Q: What surface of the target, a DUF4309 domain-containing protein from Flavobacteriaceae, does the minibinder cover? Here are the starting sequences.

Target: MKKSNFIIPMLFFFAISCKAQNNSISKNQATINDHIVFKASSNFLIENFGQPESIESYFFETEDSSGEIYHYLGASFYLLDDKIDSFEIDSNLYNFTSNSISVGDSIDSIQNIYPFSYSNRENGEIIITFTDADYFISIHYDANDFIHKINLNVY

Starting binder: MPTNKERFKAAQAIARDPNASRAELEAALRELEALYDDILNSDDTGGISAESVGKLMRYVEFKLQ

A model of the two together, with the target as the first chain:
């Protein structure tokens, strides 16, 4: 018999604790202004974020392929094969994840959401890995512990 | 003799392998550290930048924690 009353309360408590101690992110949680941007198309980007201010040709050296950068005010989206492969946010115009992480926030708020990533922070950077992709989020913070840039990175 | 790009891709494959052992990840990190230094000491990057190598190193370090 594998069921016990202690396990049931522990599972409910662990579900709450896991959300509070989540050390990683899924593709569906990687949202910008509540839009899932991971591998989204240029049409999706234009539909939800409007026309970019400019489009720049870009060579992805880690993938040996050419693509584009769609430049927006305070954000840039890197597209490979017409799908968002990475991004950079450098303004408070955007919320990252449903937890509303933004440029200008104190990294103290990250401690409650991604405590392992927070505790392992170094060199002005907090790393959040994905559960379901070979990517990571870099949250860059300044000397006063305020976020100034959020990147989705491929490796 | 492998190129810098080939060295990068070999380490990247290990880092991307969900079944990579701790020993394999540690070896990949050592190879990336050597690659990083070789790129900084050369005029020819061999098709991969020190920035790209550094990002992969940071990821492997995080997986080893």
């Amino acid at each position: 018999m594998k069921k016990s009353n202690f396990i049931i309360p522990m599972l409910f408590f662990f579900a709450i604790s896991c959300k509070a101690q989540n050390n990683s992110i899924s593709k569906n949680q990687a949202t910008i202004n509540d839009h899932i941007v991971f591998k989204a198309s240029s049409n999706f980007l234009i539909e939800n974020f409007g026309q970019p201010e400019s489009i720049e040709s870009y060579f992805f050296e880690t993938e040996d392929s050419s693509g584009e950068i769609y430049h927006y005010l305070g954000a840039s989206f890197y597209l490979l094969d017409d799908k968002i492969d990475s991004f950079e946010i450098d303004s408070n115009l955007y919320n990252f994840t449903s937890n509303s992480i933004s440029v200008g926030d104190s990294i103290d708020s990250i401690q409650n959401i991604y405590p392992f990533s927070y505790s392992n922070r170094e060199n002005g950077e907090i790393i959040i890995t994905f559960t379901d992709a070979d990517y990571f989020i870099s949250i860059h913070y300044d000397a006063n512990d305020f976020i100034h840039k959020i990147n989705l990175n491929v490796y | 003799m492998p190129t810098n790009k080939e060295r990068f891709k070999a380490a990247q494959a290990i880092a991307r392998d969900p079944n990579a052992s701790r020993a394999e990840l540690e070896a990949a990190l050592r190879e990336l550290e050597a690659l990083y230094d070789d790129i900084l000491n050369s005029d020819d990057t061999g098709g991969i930048s020190a920035e790209s190598v550094g990002k992969l190193m940071r990821y492997v370090e995080f997986k080893l924690q």

A: The binder lays its first and third helices and a loop across strands, loops and a short helical stretch. On the target, this surface includes the acidic run E61 to D64, more acids at E122, E125 and D134, and nonpolar side chains at F116, I127, F136 and Y155. All structures and binding effects here come from computation rather than measurement. Each variant edits the reference, the best binder so far.

Q: What happens with T45N in the loop and E61R in helix 3?

A: Computed binding goes up, and both edits enter the reference. Position 45 has no steady target contact with either side chain. The binder's E61 sits near the target's like-charged E122, which the arginine only grazes. Relief of repulsion is a plausible reason, though neither edit is tested alone.

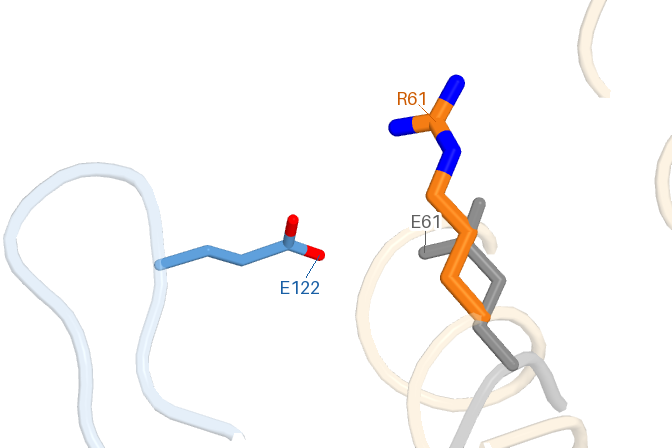
E61R near target E122, with the old side chain gray, the new one orange and target residues blue. These views use one predicted model apiece and draw its polar contacts as dashes; the text follows the consensus of the predictions, so the two can differ.

Q: How does Y59H, in helix 3, compare?

A: It is predicted to be neutral, so the reference stands. Tyrosine packs against the target's T129, F136 and Y155 and hydrogen-bonds to Y155. Histidine retains only the Y155 packing, which suggests a smaller aromatic ring can serve here.

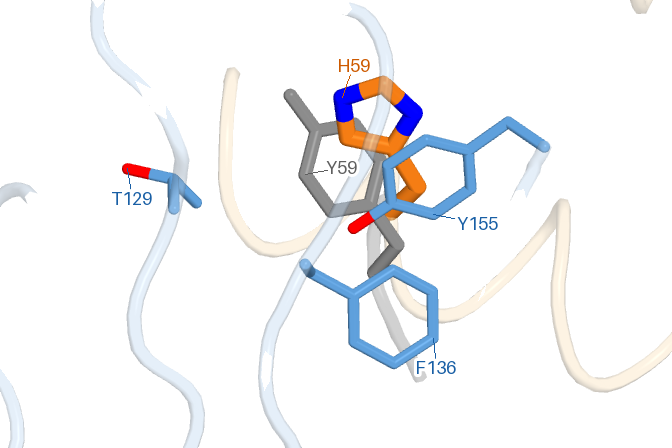
Y59H with target T129, F136 and Y155.

Q: And K5Y, in helix 1?

A: Computed binding goes down. Lysine forms a salt bridge with the target's D64 and a hydrogen bond to the backbone of its E61. Tyrosine instead packs against target T62 and bonds to its backbone, apparently a poor exchange for a positive charge beside this acidic run.

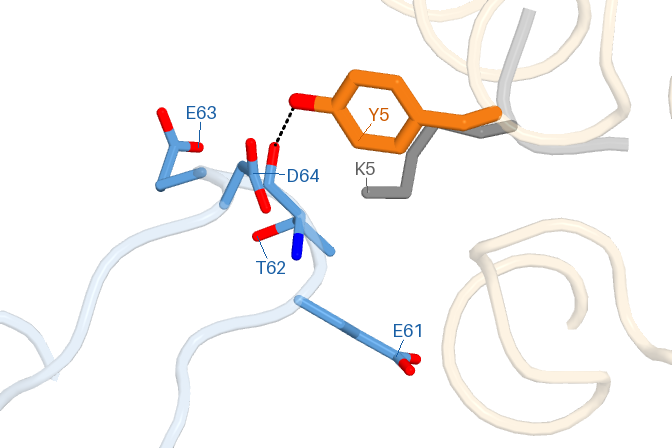
K5Y with target E61, T62, E63 and D64.

Q: What about Q65M, at the binder's C-terminus?

A: The edit is predicted to be deleterious. Both side chains rest against the target's N120, so the contacts leave the loss unexplained.

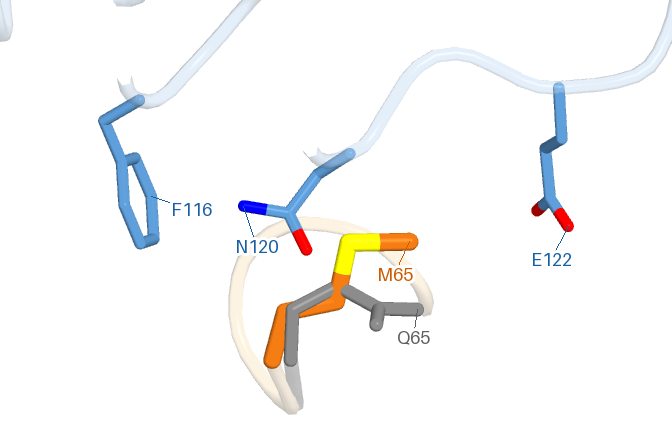
Q65M with target F116, N120 and E122.

Q: Suppose helix 3 takes S52A and Y59R together?

A: Computed binding goes down. Alanine lacks the hydroxyl that bonds serine to the target's E61. Arginine gains a salt bridge with target D134 and still meets Y155, but gives up tyrosine's packing on T129 and F136 and its hydrogen bond. Either edit could be responsible.

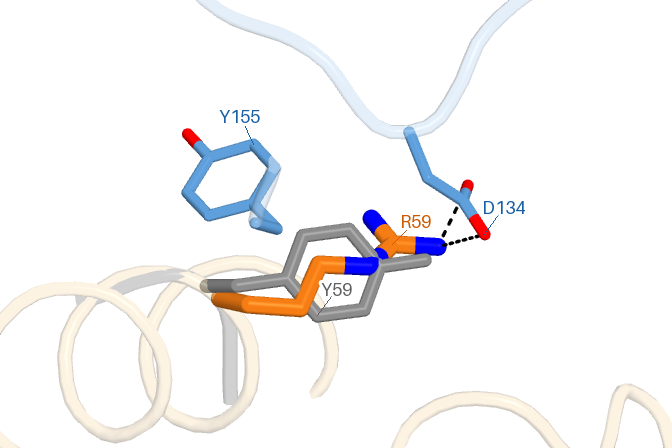
Y59R with target D134 and Y155, the old binder laid onto the new pose.

Q: What comes of R16V in helix 1 with L56D in helix 3?

A: The pair is predicted to be strongly deleterious, and the binder can no longer be placed with confidence. In the reference, R16 forms a salt bridge with the target's D134 and bonds to the backbone of Y155, while both R16 and L56 pack against Y155. Valine cannot make those polar links, and aspartate would put a charge against an aromatic ring. Both may contribute.

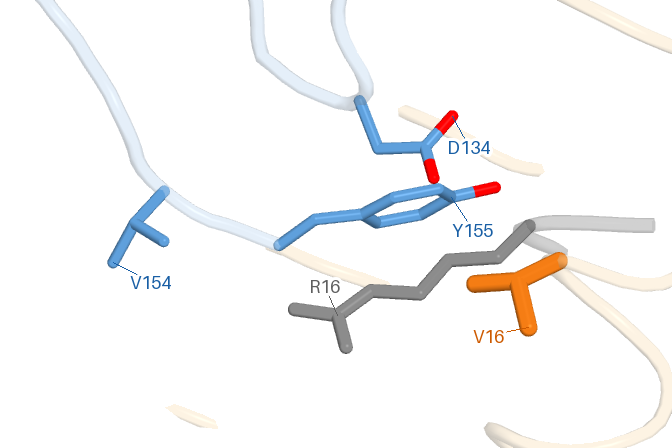
R16V with target D134, V154 and Y155.

Q: How about R16Q with F62Y, near the end of helix 3?

A: Computed binding goes down. Glutamine preserves arginine's packing and backbone hydrogen bond but loses the salt bridge to target D134. Tyrosine keeps phenylalanine's contacts with the target's F116, S117, N120, I127 and T129, and adds a hydrogen bond to S117. The lost charge may matter, as may a hydroxyl in this partly nonpolar patch.

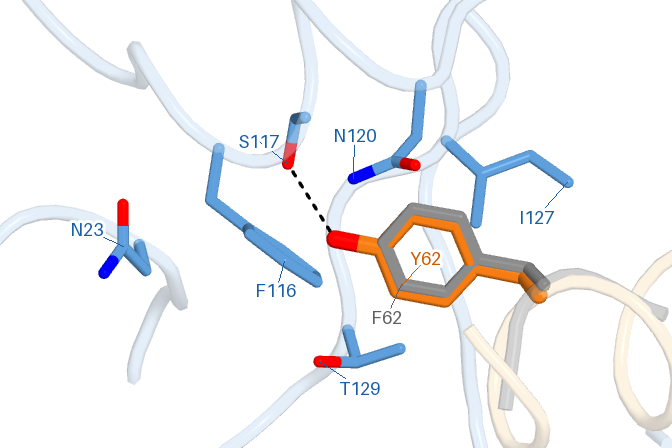
F62Y with target N23, F116, S117, N120, I127 and T129.

Q: And S52N with F62H?

A: This combination is predicted to be deleterious. Asparagine keeps the hydrogen bond to the target's E61 and adds packing there and on T62. Histidine, smaller and more polar than phenylalanine, loses touch with target S117 and N120. That reduced coverage could explain the drop, although the edits are not separated.

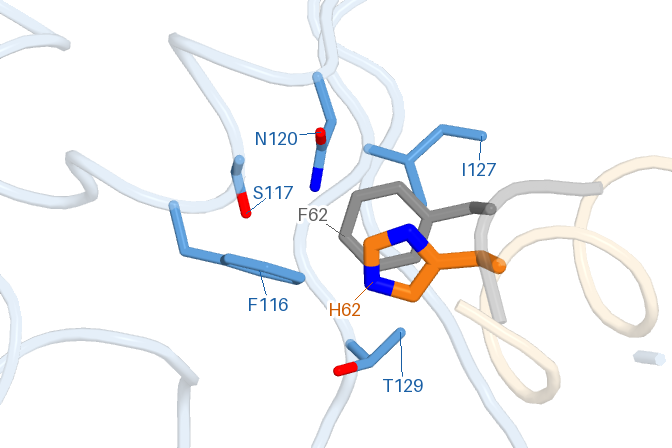
F62H with target F116, S117, N120, I127 and T129.

Q: What if F62Y comes with the loop edit I48M?

A: Computed binding goes down here too. Isoleucine packs against the target's E61, whereas methionine hardly reaches it. Tyrosine again hydrogen-bonds to target S117, but no longer packs on S117 or N120. The extra bond is thus insufficient in either pairing, though F62Y's own effect remains unknown.

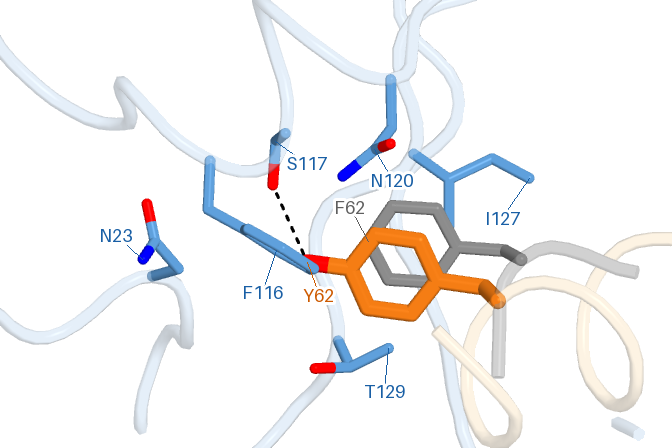
F62Y with target N23, F116, S117, N120, I127 and T129.

Q: What does V60I do in helix 3?

A: Computed binding goes up sharply, and I60 joins the reference. Neither valine nor isoleucine makes steady contact with the target. The binder's F62 newly packs against target N23, but that also occurs with K5Y, so the contacts don't account for the gain. The extra methyl group may improve packing within the binder.

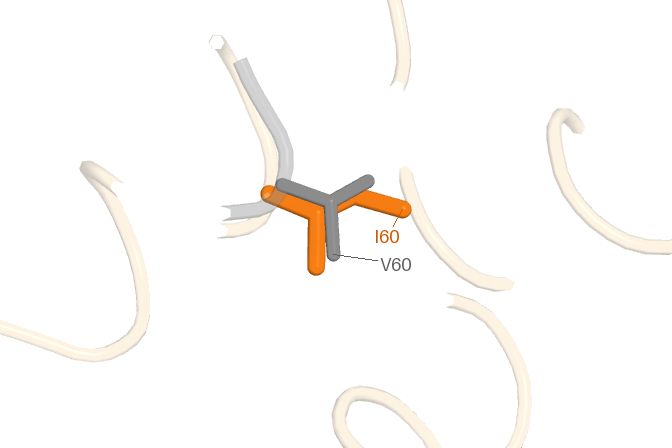
V60I, with no target residue close enough to draw.

Q: And K55S, in the same helix?

A: It is predicted to be strongly deleterious. Lysine's long chain lies against the target's F136 and N153, while serine only brushes F136. Elsewhere, the binder's R16 trades its salt bridge with target D134 for one with E63. Position 55 seems to need reach, since much of a lysine is hydrocarbon that can cover a ring.

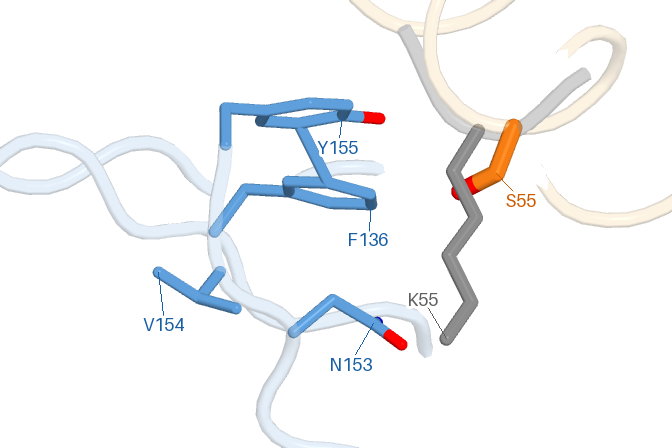
K55S with target F136, N153, V154 and Y155.

Q: How does R58Q, also in helix 3, fare?

A: Computed binding goes down steeply. Arginine packs against the target's E125 and forms a salt bridge with it; glutamine hydrogen-bonds to E125 and packs on I127. The binder's F62 also loses target S117 and N120, and R16 loses its bridge to D134, so the cost may come from disturbing the wider interface.

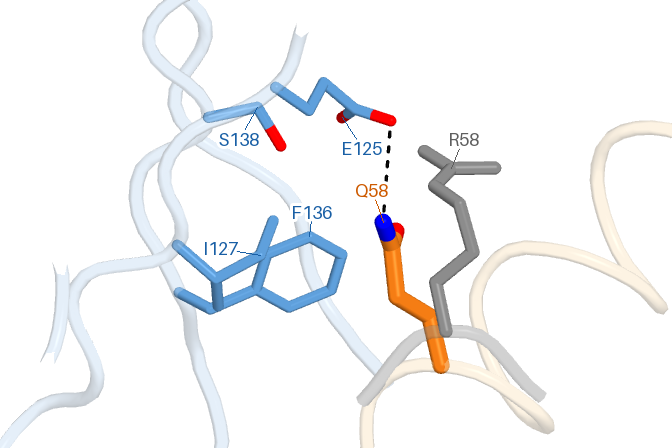
R58Q with target E125, I127, F136 and S138.

Q: What about Q65Y?

A: The prediction is strongly deleterious. In this reference, glutamine packs against the target's F116 and N120, and tyrosine makes only glancing contact with them. The binder's R16 loses its bridge to target D134 as well. A bulky ring probably fits this edge poorly.

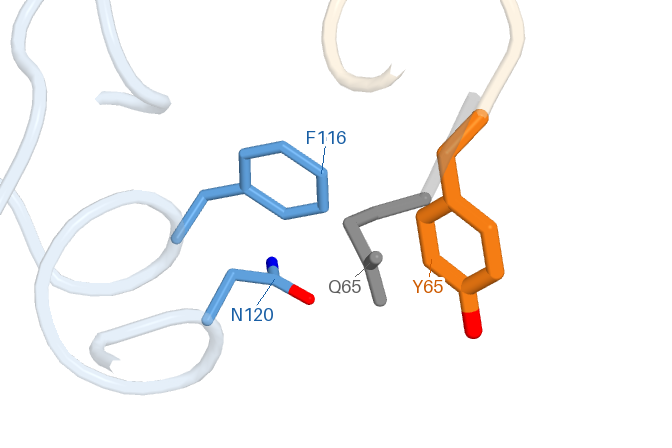
Q65Y with target F116 and N120.

Q: And Y59N?

A: Computed binding goes down. Asparagine keeps only the packing on target Y155, as histidine does, but here the binder's Q12 and A15 also lose contact with Y155. A ring at 59 may help seat that target residue between the two helices.

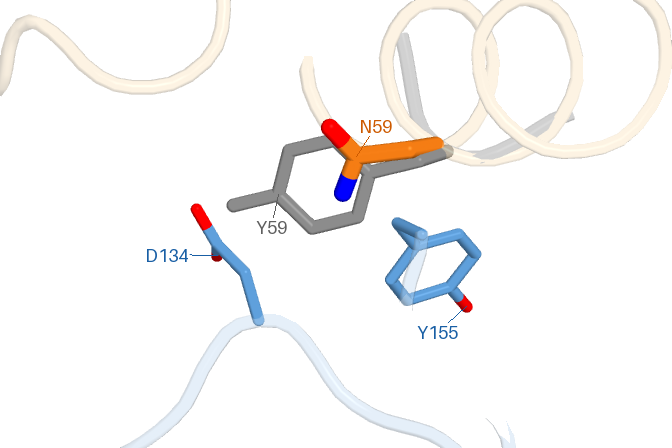
Y59N with target D134 and Y155, the old binder laid onto the new pose.

Q: What follows from R58E with F62Y?

A: Together they are predicted to be strongly deleterious. The binder shifts, and neither new side chain holds a steady target contact, so both the E125 salt bridge and the packing around I127 disappear. Repulsion between glutamate and the target's E125 is a reasonable suspect, but F62Y may share the blame.

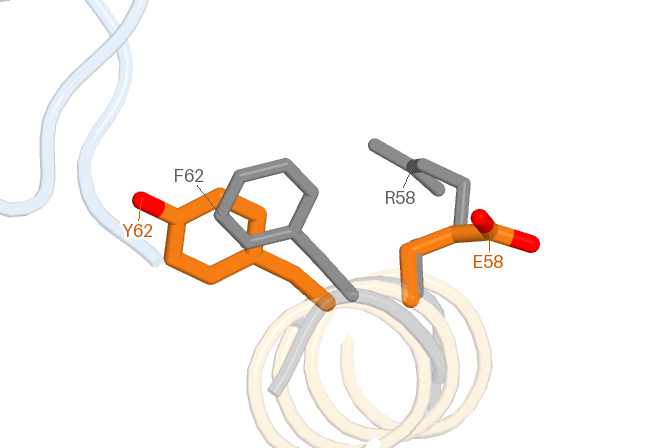
F62Y and R58E, the old binder laid onto the new pose, with no target residue close enough to draw.

Q: And R58S alone?

A: This edit is predicted to be beneficial and is carried into the reference. Serine replaces the salt bridge to target E125 with a hydrogen bond, so a positive charge is evidently dispensable. Glutamine makes such a bond too, but serine leaves the binder's F62 contacts intact, perhaps because it is smaller. The binder's K55 gains a hydrogen bond to target N153, while Q12 loses one to the Y155 backbone.

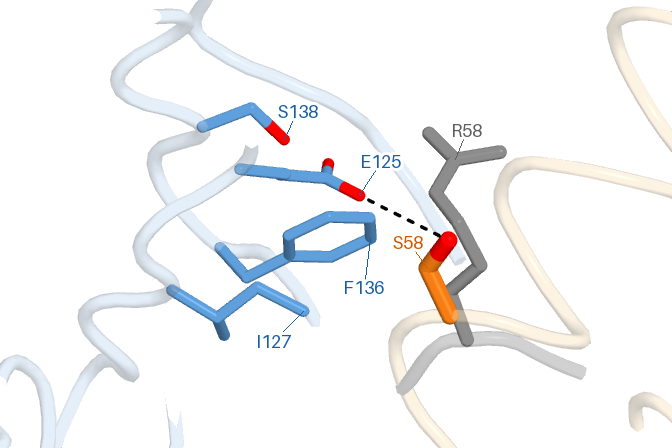
R58S with target E125, I127, F136 and S138.

Q: What happens with Y59A and F62L?

A: Computed binding goes down by a wide margin. Alanine still touches the target's F136 and Y155 but loses T129 and the hydrogen bond. Leucine keeps only I127 and T129 from phenylalanine's broad patch, and the binder's Q12 and A15 come off target Y155. Removing both rings likely leaves too much surface uncovered, though their shares are unknown.

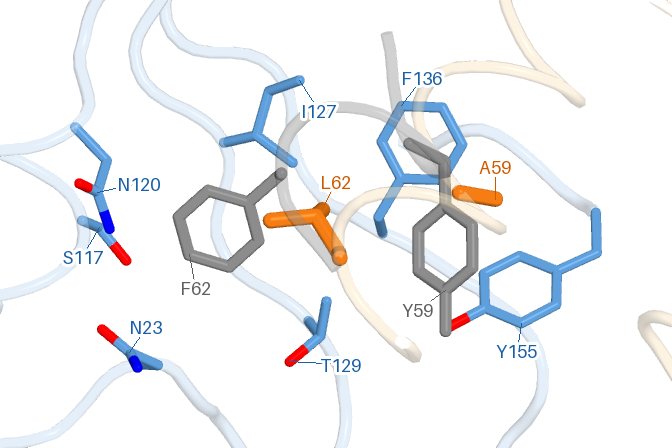
F62L and Y59A with target N23, S117, N120, I127, T129, F136 and Y155.

Q: How about S52V with Q65A?

A: Computed binding stays about level, and the reference is retained. Valine gives up serine's hydrogen bond to the target's E61, and the binder's I48 loses its packing there. Alanine keeps target N120 but not F116. These contacts appear expendable, unless the edits offset each other.

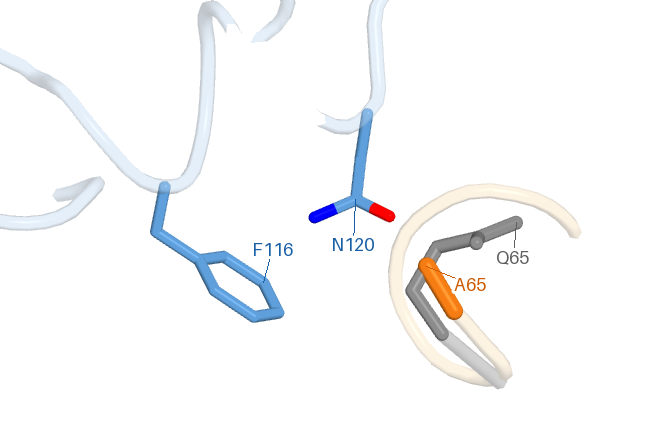
Q65A with target F116 and N120.

Q: And G47K, in the loop?

A: It is predicted to be neutral and is not kept. Like glycine, lysine only skims the target's E61. A charge near an acidic patch seems to add little when it finds no partner.

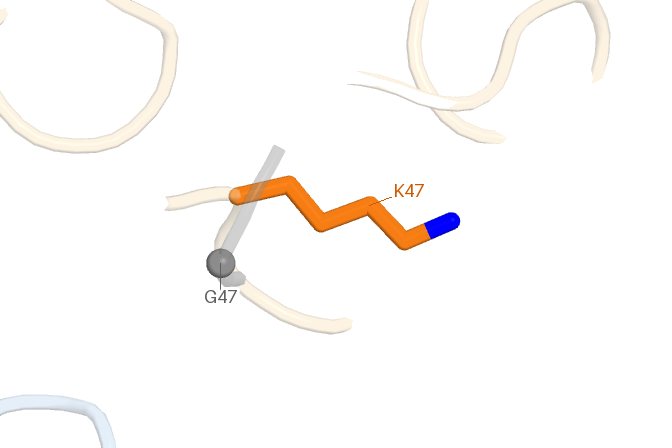
G47K, with no target residue close enough to draw.

Q: Which design is best overall?

A: The reference carrying T45N, E61R, V60I and R58S. Its computed binding is far above the start's, and its interface is predicted with confidence.

Final binder: MPTNKERFKAAQAIARDPNASRAELEAALRELEALYDDILNSDDNGGISAESVGKLMSYIRFKLQ

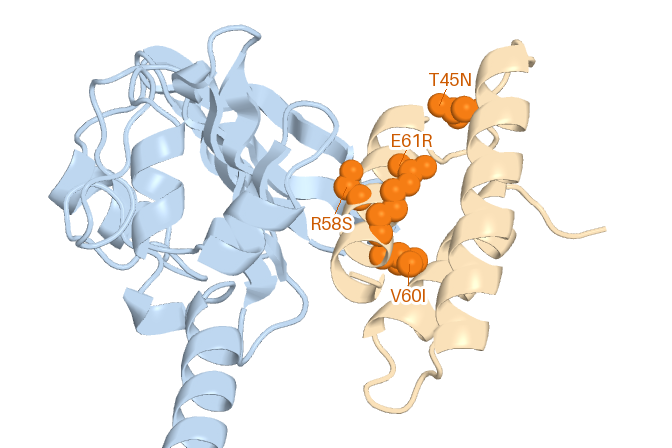
The final complex, target pale blue and binder pale orange, with side chains that differ from the start as orange spheres.

Q: What does this target want from a binder?

A: The predictions favor a long side chain at binder position 55, lysine here, over the target's F136 and N153. They favor a ring at 59, tyrosine or histidine, against target Y155, which the binder's Q12, A15, R16 and L56 also surround. Phenylalanine is preferred at 62, over target F116, I127 and T129, although its replacements all come paired with other edits.

Positive charge is favored at binder position 5, beside target D64, and probably at 16, near D134. Position 58 does best with a small serine bonding to target E125, and isoleucine is favored at 60 despite making no steady contact. The binder's S49 and S52 bond to target E61, though 52 appears to allow some change.

The predictions argue against shortening K55, glutamine at 58, methionine or tyrosine at 65, and removing both rings from 59 and 62. With less certainty, they also disfavor acids at binder positions 56, 58 and 61, which lie by an aromatic ring or the target's own negative charges.